The target is a soluble lytic murein transglycosylase-like protein from Natronocella acetinitrilica, and the sequence used here may be a single domain of it. The site is built from helices and the loops between them, and it presents aromatic, polar and charged side chains.

Target sequence: MMAPDFPPDPSGHRPVPAHVQEQCVNYAAAQYQIHPLVLHAIAEVEGGQIGMASRNANGTYDLGVMQINTINLPLIERHFPRVGWRELVWSPCVNIAIGAWFLRRKIDEVGGDFWRGVGNYHSATPRHHNRYKRLVHDTYQRLRAERMARAAN

Starting design, a 68-residue minibinder: MKLTKKEKAKKVLNDMENYKKFVKRQFKKKEKGNYKSSFDPSLTEEEALSIFKEGMEVVLKAIKKGEI

This is the structural model for those sequences.
Amino acid sequence: MMAPDFPPDPSGHRPVPAHVQEQCVNYAAAQYQIHPLVLHAIAEVEGGQIGMASRNANGTYDLGVMQINTINLPLIERHFPRVGWRELVWSPCVNIAIGAWFLRRKIDEVGGDFWRGVGNYHSATPRHHNRYKRLVHDTYQRLRAERMARAAN
Amino acid sequence: MKLTKKEKAKKVLNDMENYKKFVKRQFKKKEKGNYKSSFDPSLTEEEALSIFKEGMEVVLKAIKKGEI
């Protein structure tokens, strides 16, 4: 199950360059019909980086930019046979696209209840779900305000 | 999924058109008072579209350069 090179060296991870994240987010947003700022907000709240595998208390890992949990690898591989942990850890556009796909699923699973779907992206546990939803919402509103200020210049 | 630059650009343009249709449908639901939207209901239609238009130019340029 675990490859010899997993998990990657903690000292080796690095932030996604801003221009790369812009490209990847816009590509995924178009494909999965999610506003780009939501994906940027999730990436910021998760704090994930290229090369990152963050260990959870239950022994799973959160992978890469969007912090995709390894418990979801069988589901992801079923829908995307060429996407494994290596792609999620090292390929920011793949990671972001899978995160957008997963978020789309979470929103659709709750009948299009947008913010409930966002909360479920992280956890169905009520306390974690509500905290996560609030963090993403607040970050998203800040990003909206910043983008509006740029457009007014 | 290994697409050529031309195929990627065509996919992106098609996805952009589908996104615009999706936004119109969601704001029509909001107008009728049906708030169970698969899109953030707090946005204006203009907001939902404007950043996306700018972002698509970025994506198409990146495809031409082979970065995506």
């Amino acid at each position: 199950m675990m490859a010899p090179d997993f998990p990657p060296d903690p000292s080796g991870h690095r932030p996604v360059p801003a221009h790369v994240q812009e490209q990847c987010v816009n590509y995924a947003a178009a494909q999965y019909q999610i506003h780009p700022l939501v994906l940027h907000a999730i990436a910021e709240v998760e704090g994930g980086q290229i090369g990152m595998a963050s260990r959870n208390a239950n022994g799973t890992y959160d992978l890469g930019v969007m912090q995709i949990n390894t418990i979801n690898l069988p589901l992801i591989e079923r829908h995307f046979p060429r996407v494994g942990w290596r792609e999620l850890v090292w390929s920011p556009c793949v990671n972001i696209a899978i995160g957008a796909w997963f978020l789309r699923r979470k929103i659709d699973e709750v009948g299009g209840d947008f913010w409930r779907g966002v909360g479920n992206y992280h956890s169905a546990t009520p306390r974690h779900h509500n905290r996560y939803k609030r963090l993403v919402h607040d970050t998203y509103q800040r990003l909206r305000a910043e983008r509006m200020a740029r457009a007014a210049n | 999924m290994k697409l050529t630059k031309k195929e990627k650009a065509k996919k992106v343009l098609n996805d952009m058109e589908n996104y615009k249709k999706f936004v119109k449908r969601q704001f029509k639901k909001k107008e009728k008072g049906n708030y169970k939207s698969s899109f953030d209901p707090s946005l204006t239609e203009e907001e939902a579209l404007s950043i996306f238009k700018e972002g698509m130019e970025v994506v198409l340029k990146a495809i031409k350069k082979g970065e995506i």

The binder's two helices lie against the target stretch from Gln23 to Leu37, while its connecting loop reaches the target's Phe114, Trp115 and Arg144. All structures and outcomes here are computed, and no experiment backs them. Every edit is made in the binder, and each mutant is compared with the baseline, the best design up to that point.

## Mutant 1: Val59Lys

With Val59Lys, predicted binding is greatly reduced. Val59, in the second helix, packs against the target's Asn26 and Tyr27, whereas the lysine mutant has no reliable placement. A long, charged side chain probably suits this snug contact poorly. The starting design remains the baseline.

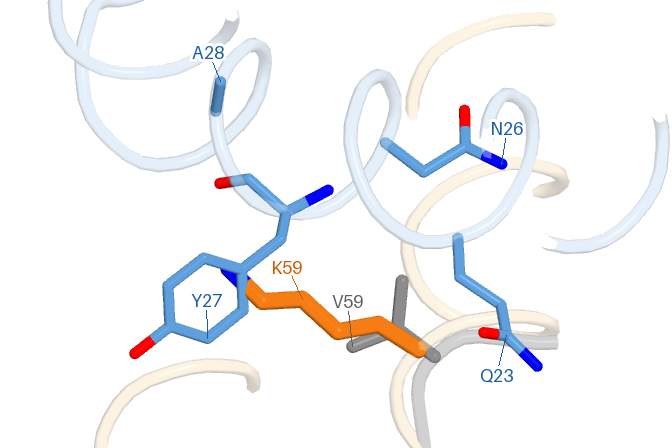
Val59Lys is overlaid on the baseline pose near the target's Asn26 and Tyr27, with the old side chain gray, the new one orange and target residues blue. Throughout, dashed lines are the polar contacts of just the one model drawn; the text counts only contacts that most of the models share.

## Mutant 2: Tyr19Leu

Tyr19Leu sharply reduces predicted binding. The tyrosine, in the first helix, rests on the target's Gln33, and with leucine the model cannot settle on a pose. Leucine lacks both the flat ring and the hydroxyl, and either loss could matter. The edit is dropped.

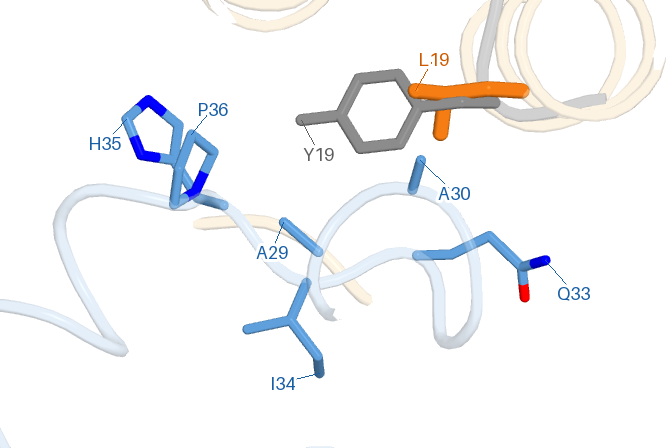
Tyr19Leu is shown beside the target's Ala29, Gln33 and Ile34.

## Mutant 3: Asp40Met

Asp40Met leaves predicted binding much reduced. From the connecting loop, Asp40 nestles against the target's Phe114, Trp115 and Tyr140 and hydrogen-bonds to the last two. Methionine gives no dependable complex and is discarded. Although the surroundings are aromatic, they appear to need a partner for their hydrogen-bond donors more than a greasy chain.

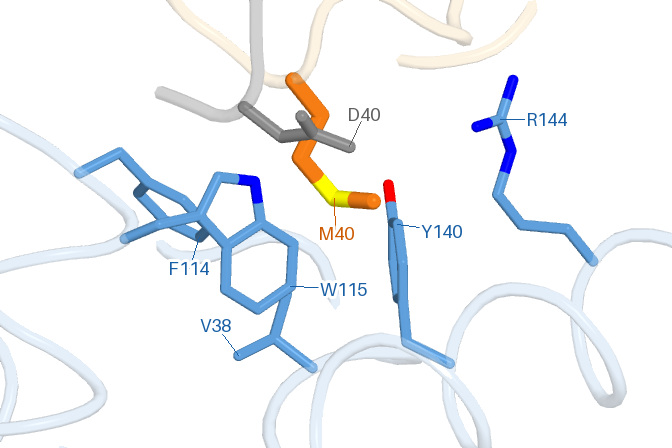
Asp40Met is overlaid on the baseline pose among the target's Phe114, Trp115, Tyr140 and Arg144.

## Mutant 4: Ser50Asp

With Ser50Asp, predicted binding is improved. Ser50, in the second helix, has no lasting contact with the target. Aspartate forms a hydrogen bond to the target's His35 and a salt bridge to its Arg147, so a negative charge beside this basic patch is the likely benefit. Elsewhere, the binder's Met16 gains packing on the target's Ala30, while its Met56 leaves the target's Asn26 and Ala30. This mutant becomes the baseline.

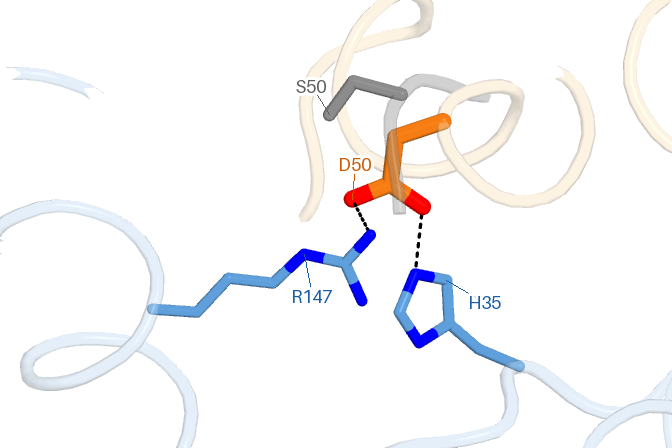
Ser50Asp is shown with the target's His35 and Arg147.

## Mutant 5: Leu43Val

Leu43Val improves predicted binding. This loop leucine touches the target's His35 and Arg144, and the shorter valine keeps only Arg144. The binder's Lys36 gains a backbone hydrogen bond to the target's Phe114 as its Ser37 loses one, and its Asp40 gives up the bond to the target's Trp115. The binder's Met56 regains its earlier packing, and Met16 loses its contact. The smaller residue may let the loop settle differently, but these exchanges do not clearly explain the gain. Val43 is carried forward.

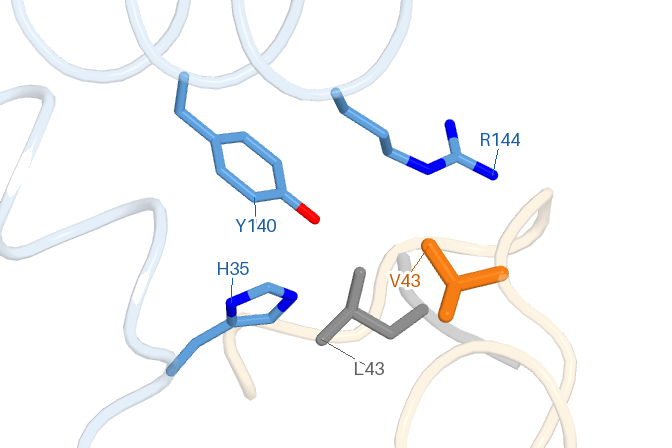
Leu43Val is shown near the target's His35, Tyr140 and Arg144.

## Mutant 6: Met1Leu

After Met1Leu, predicted binding is essentially unchanged. The N-terminal methionine only grazes the target's Arg82, and leucine makes no persistent contact, so little seems to depend on this position. The baseline keeps methionine.

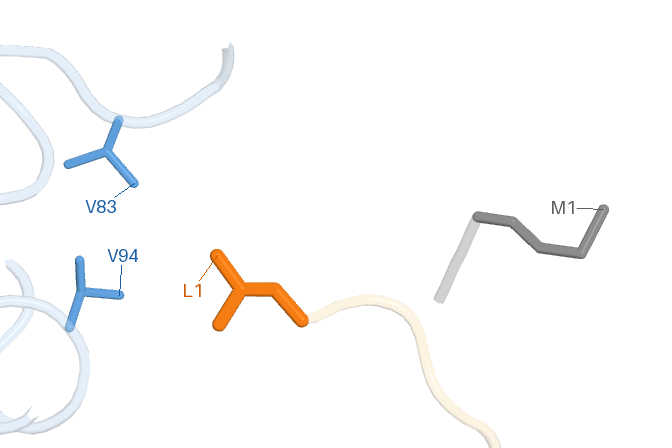
Met1Leu is shown near the target's Val83 and Val94, with the earlier binder overlaid on the new pose.

## Mutant 7: Ile68Leu

Predicted binding is improved by Ile68Leu. At the C-terminus, both residues pack against the target's Gln23 and Tyr27, so the contacts alone do not account for the difference. Leucine branches farther from the backbone and may fit that surface more comfortably. It joins the baseline.

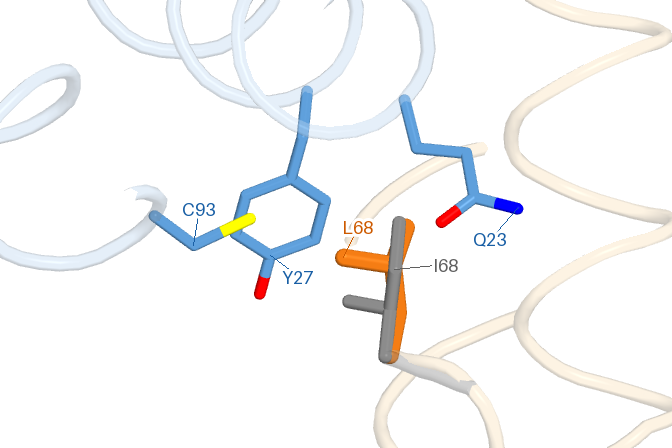
Ile68Leu is shown with the target's Gln23, Tyr27 and Cys93.

## Mutant 8: Phe39Thr + Asp40Asn

Phe39Thr + Asp40Asn greatly reduces predicted binding. In the baseline loop, Phe39 leans on the target's His35, while Asp40 now hydrogen-bonds to the target's Gln141 and pairs with its Arg144. The mutant has no trustworthy pose. It loses a ring and a negative charge together, so the damage cannot be assigned to either. Neither edit is kept.

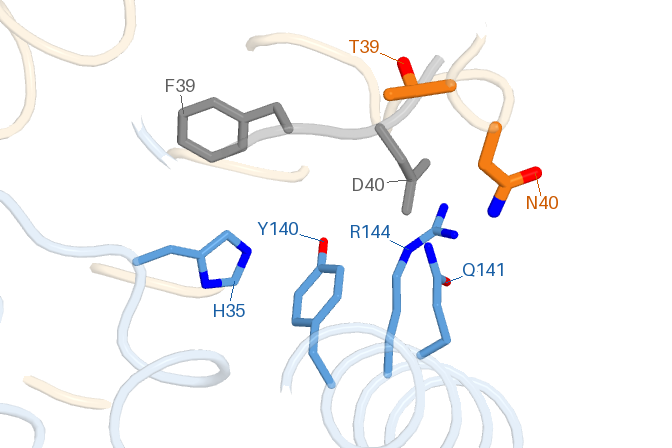
Phe39Thr + Asp40Asn is overlaid on the baseline pose near the target's His35, Gln141 and Arg144.

## Mutant 9: Lys11Ile

With Lys11Ile, predicted binding is sharply reduced. Lys11 reaches from the first helix to hydrogen-bond with the target's Gln31. The short, nonpolar isoleucine side chain cannot do this, which may be why the placement becomes uncertain. Lysine stays.

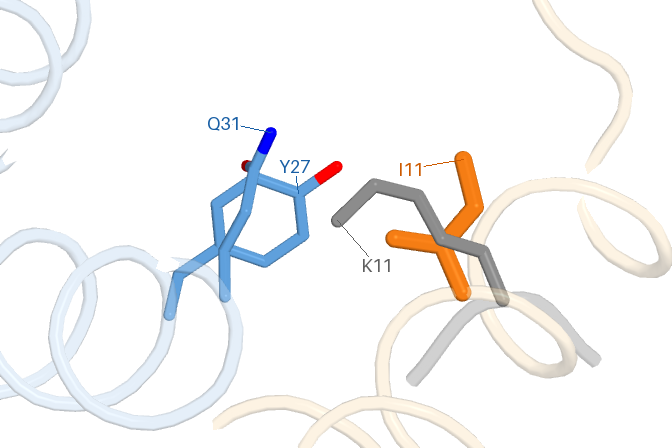
Lys11Ile is overlaid on the baseline pose beside the target's Tyr27 and Gln31.

## Mutant 10: Asp15Ser + Ser42Tyr

Predicted binding is much reduced by Asp15Ser + Ser42Tyr. Asp15, in the first helix, lies against the target's Ala30 and Gln31. Ser42, in the loop, hydrogen-bonds to the target's Arg144 through both backbone and side chain. No convincing complex emerges, and the pair is set aside. Serine may leave a gap or tyrosine may crowd the arginine, but the effects cannot be separated.

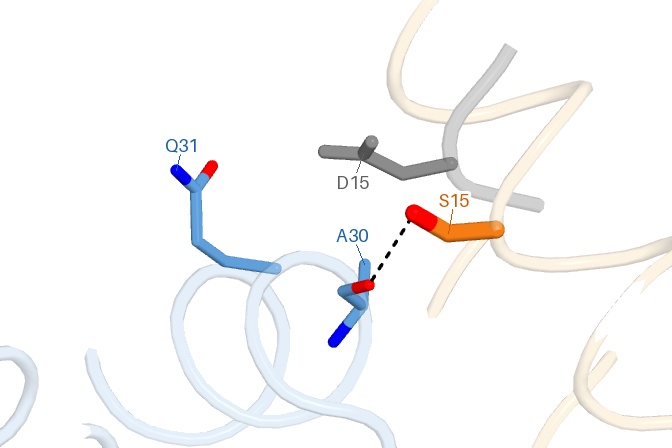
Asp15Ser is shown beside the target's Ala30 and Gln31.

## Mutant 11: Lys11Trp

Lys11Trp brings a large reduction in predicted binding. The hydrogen bond to the target's Gln31 again goes, along with any well-defined pose. Since both isoleucine and tryptophan fare poorly, the position seems to favor lysine's flexible reach and charged tip over hydrophobic surface. The baseline stands.

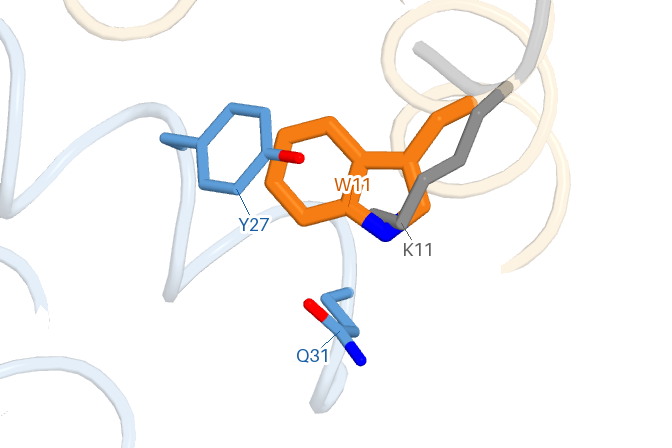
Lys11Trp is overlaid on the baseline pose near the target's Tyr27 and Gln31.

## Mutant 12: Tyr19Phe + Leu68Met

With Tyr19Phe + Leu68Met, predicted binding is greatly reduced. Tyr19 packs on the target's Ala29 and Gln33, but phenylalanine retains only Gln33. Met68 touches the target's Gln23 and Tyr27, as leucine does.

The binder's Lys11 and Asp40 lose their hydrogen bonds to the target's Gln31 and Gln141, respectively, and its Ser38 leaves the target's Phe114. New packing, from the binder's Asp40 to the target's Phe114 and Tyr140 and from its Ile51 to the target's Pro36, apparently does not compensate. The missing hydroxyl is a suspect, but so is the more flexible methionine. Both edits are dropped.

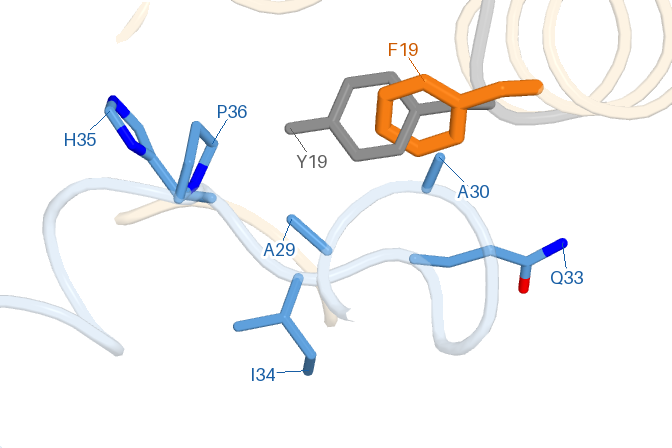
Tyr19Phe is shown with the target's Ala29, Gln33 and Ile34.

## Mutant 13: Glu47His

Glu47His strongly reduces predicted binding. Glu47, in the second helix, forms a salt bridge with the target's Arg144. Histidine offers no negative charge to the arginine, a plausible reason that the mutant finds no consistent placement. Glutamate is retained.

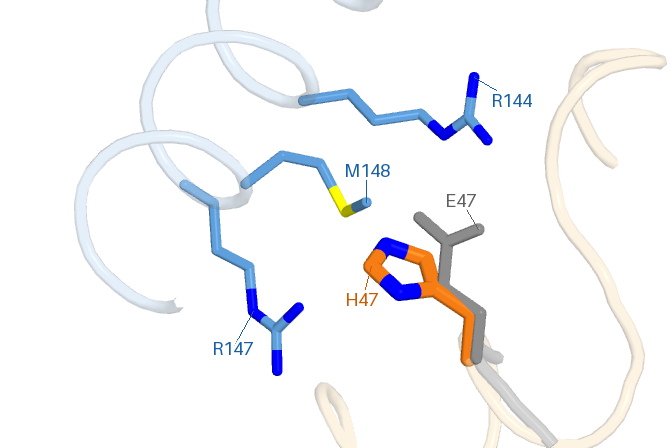
Glu47His is overlaid on the baseline pose near the target's Arg144, Arg147 and Met148.

## Mutant 14: Gly55Thr

After Gly55Thr, predicted binding is much reduced. Gly55, in the second helix, just brushes the target's Asn26, and the threonine mutant cannot be positioned with confidence. A faint contact need not mean spare room: glycine may be what lets the helix approach so closely. The edit is not kept.

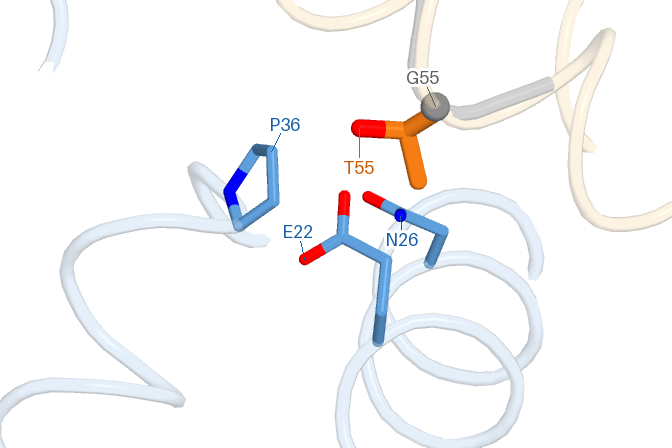
Gly55Thr is overlaid on the baseline pose among the target's Glu22, Asn26 and Pro36.

## Mutant 15: Ala62Tyr

Predicted binding is greatly reduced by Ala62Tyr. Farther along the same helix, the alanine methyl group sits against the target's Gln23. Tyrosine yields no reliable pose, probably because its ring is too large for the gap. Alanine stays.

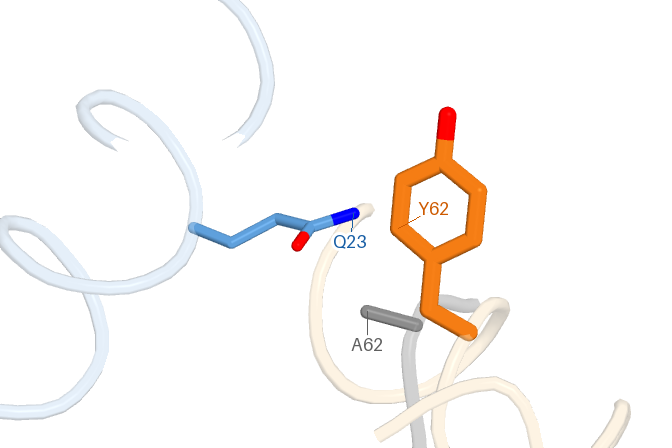
Ala62Tyr is overlaid on the baseline pose beside the target's Gln23.

## Mutant 16: Lys30Arg + Ser37Thr

With Lys30Arg + Ser37Thr, predicted binding is improved. Position 30, in the binder's first helix, makes no steady contact as either residue. In the loop, Ser37 only skims the target's Phe114 and Trp115, whereas Thr37 forms backbone-to-backbone hydrogen bonds with the target's Gly112 and Phe114.

The binder's Ser38 trades packing on the target's Phe114 for a hydrogen bond to its Arg104. The binder's Asp40 releases the target's Gln141 to pack against and hydrogen-bond with its Trp115, and the binder's Val43 leaves the target's Arg144. Threonine's branched side chain may favor an extended backbone suited to this pairing, although neither edit is tested alone. Both enter the baseline.

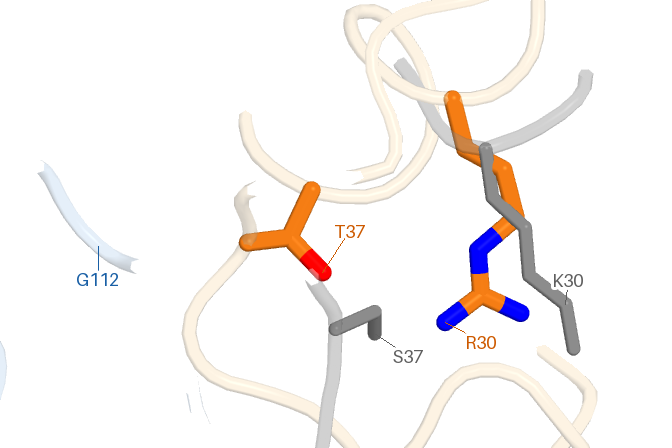
The close-up of Lys30Arg + Ser37Thr includes the target's Gly112.

## Mutant 17: Pro41Trp

Pro41Trp sharply reduces predicted binding. The loop proline makes only glancing contact with the target's Trp115, and the mutant has no dependable pose. Proline may hold the loop in shape, or tryptophan may simply not fit. The baseline is retained.

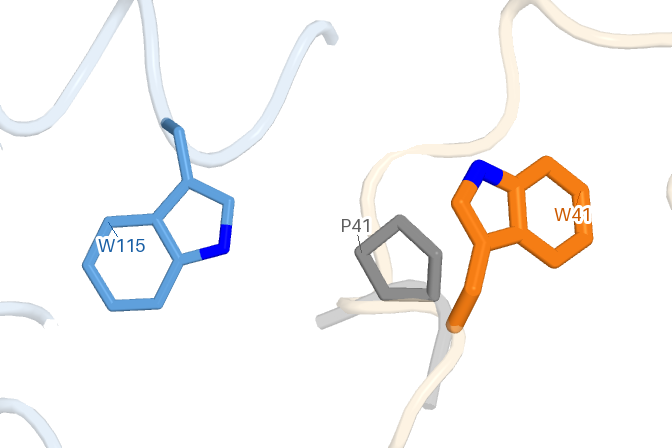
Pro41Trp is overlaid on the baseline pose next to the target's Trp115.

## Mutant 18: Tyr19Trp

With Tyr19Trp, predicted binding is reduced. Tyr19 now packs against the target's Ala29, Gln33 and Ile34. Tryptophan keeps the last two but loses Ala29, while the binder's Val43 gains contact with the target's His35. Taken with the leucine and phenylalanine mutants, this suggests that tyrosine's particular shape, hydroxyl included, fits best. Tyrosine stays.

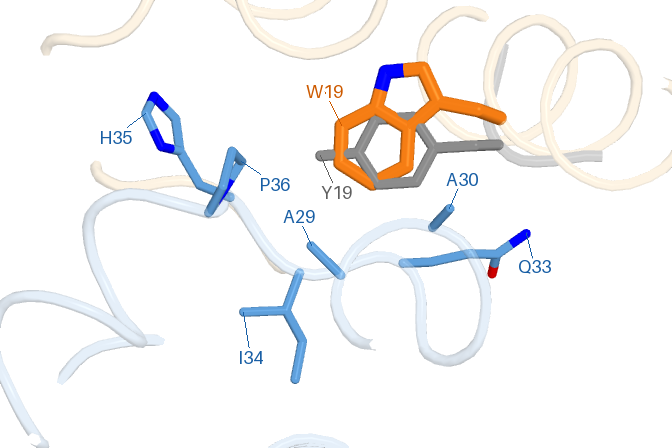
Tyr19Trp is shown with the target's Ala29, Gln33 and Ile34.

## The resulting design

The best design is mutant 16, which carries Lys30Arg + Ser37Thr + Leu43Val + Ser50Asp + Ile68Leu. Its modelled interface is confident, and its predicted binding is greatly improved over the start.

Final sequence: MKLTKKEKAKKVLNDMENYKKFVKRQFKKREKGNYKTSFDPSVTEEEALDIFKEGMEVVLKAIKKGEL

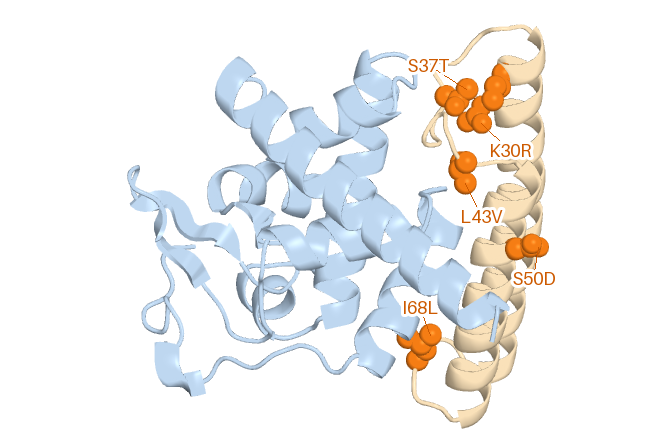
The whole final complex is shown with the target pale blue, the binder pale orange and the side chains that differ from the start as orange spheres.

Against the target's Gln23, Asn26 and Tyr27, the predictions favor a close-fitting second helix, with tiny Gly55 and Ala62 and nonpolar Val59, followed by Leu68. On the binder's first helix they favor Tyr19 against the target's Gln33, and Lys11 over hydrophobic replacements, although its bond to the target's Gln31 is not steady in the final model.

Near the target's Arg144 and Arg147, they favor acidic side chains. The binder's Asp40 and Glu47 pair with Arg144. Its Asp50 is beneficial when introduced, though the binder's Glu54 holds the final salt bridge to Arg147. The preferred loop keeps Phe39, Pro41 and Ser42, has the smaller Val43, and pairs the backbone of Thr37 with the target's Gly112 and Phe114.

The predictions argue against adding bulk at binder positions 41, 55 and 62, placing lysine at 59, and removing the negative charge at 40 or 47.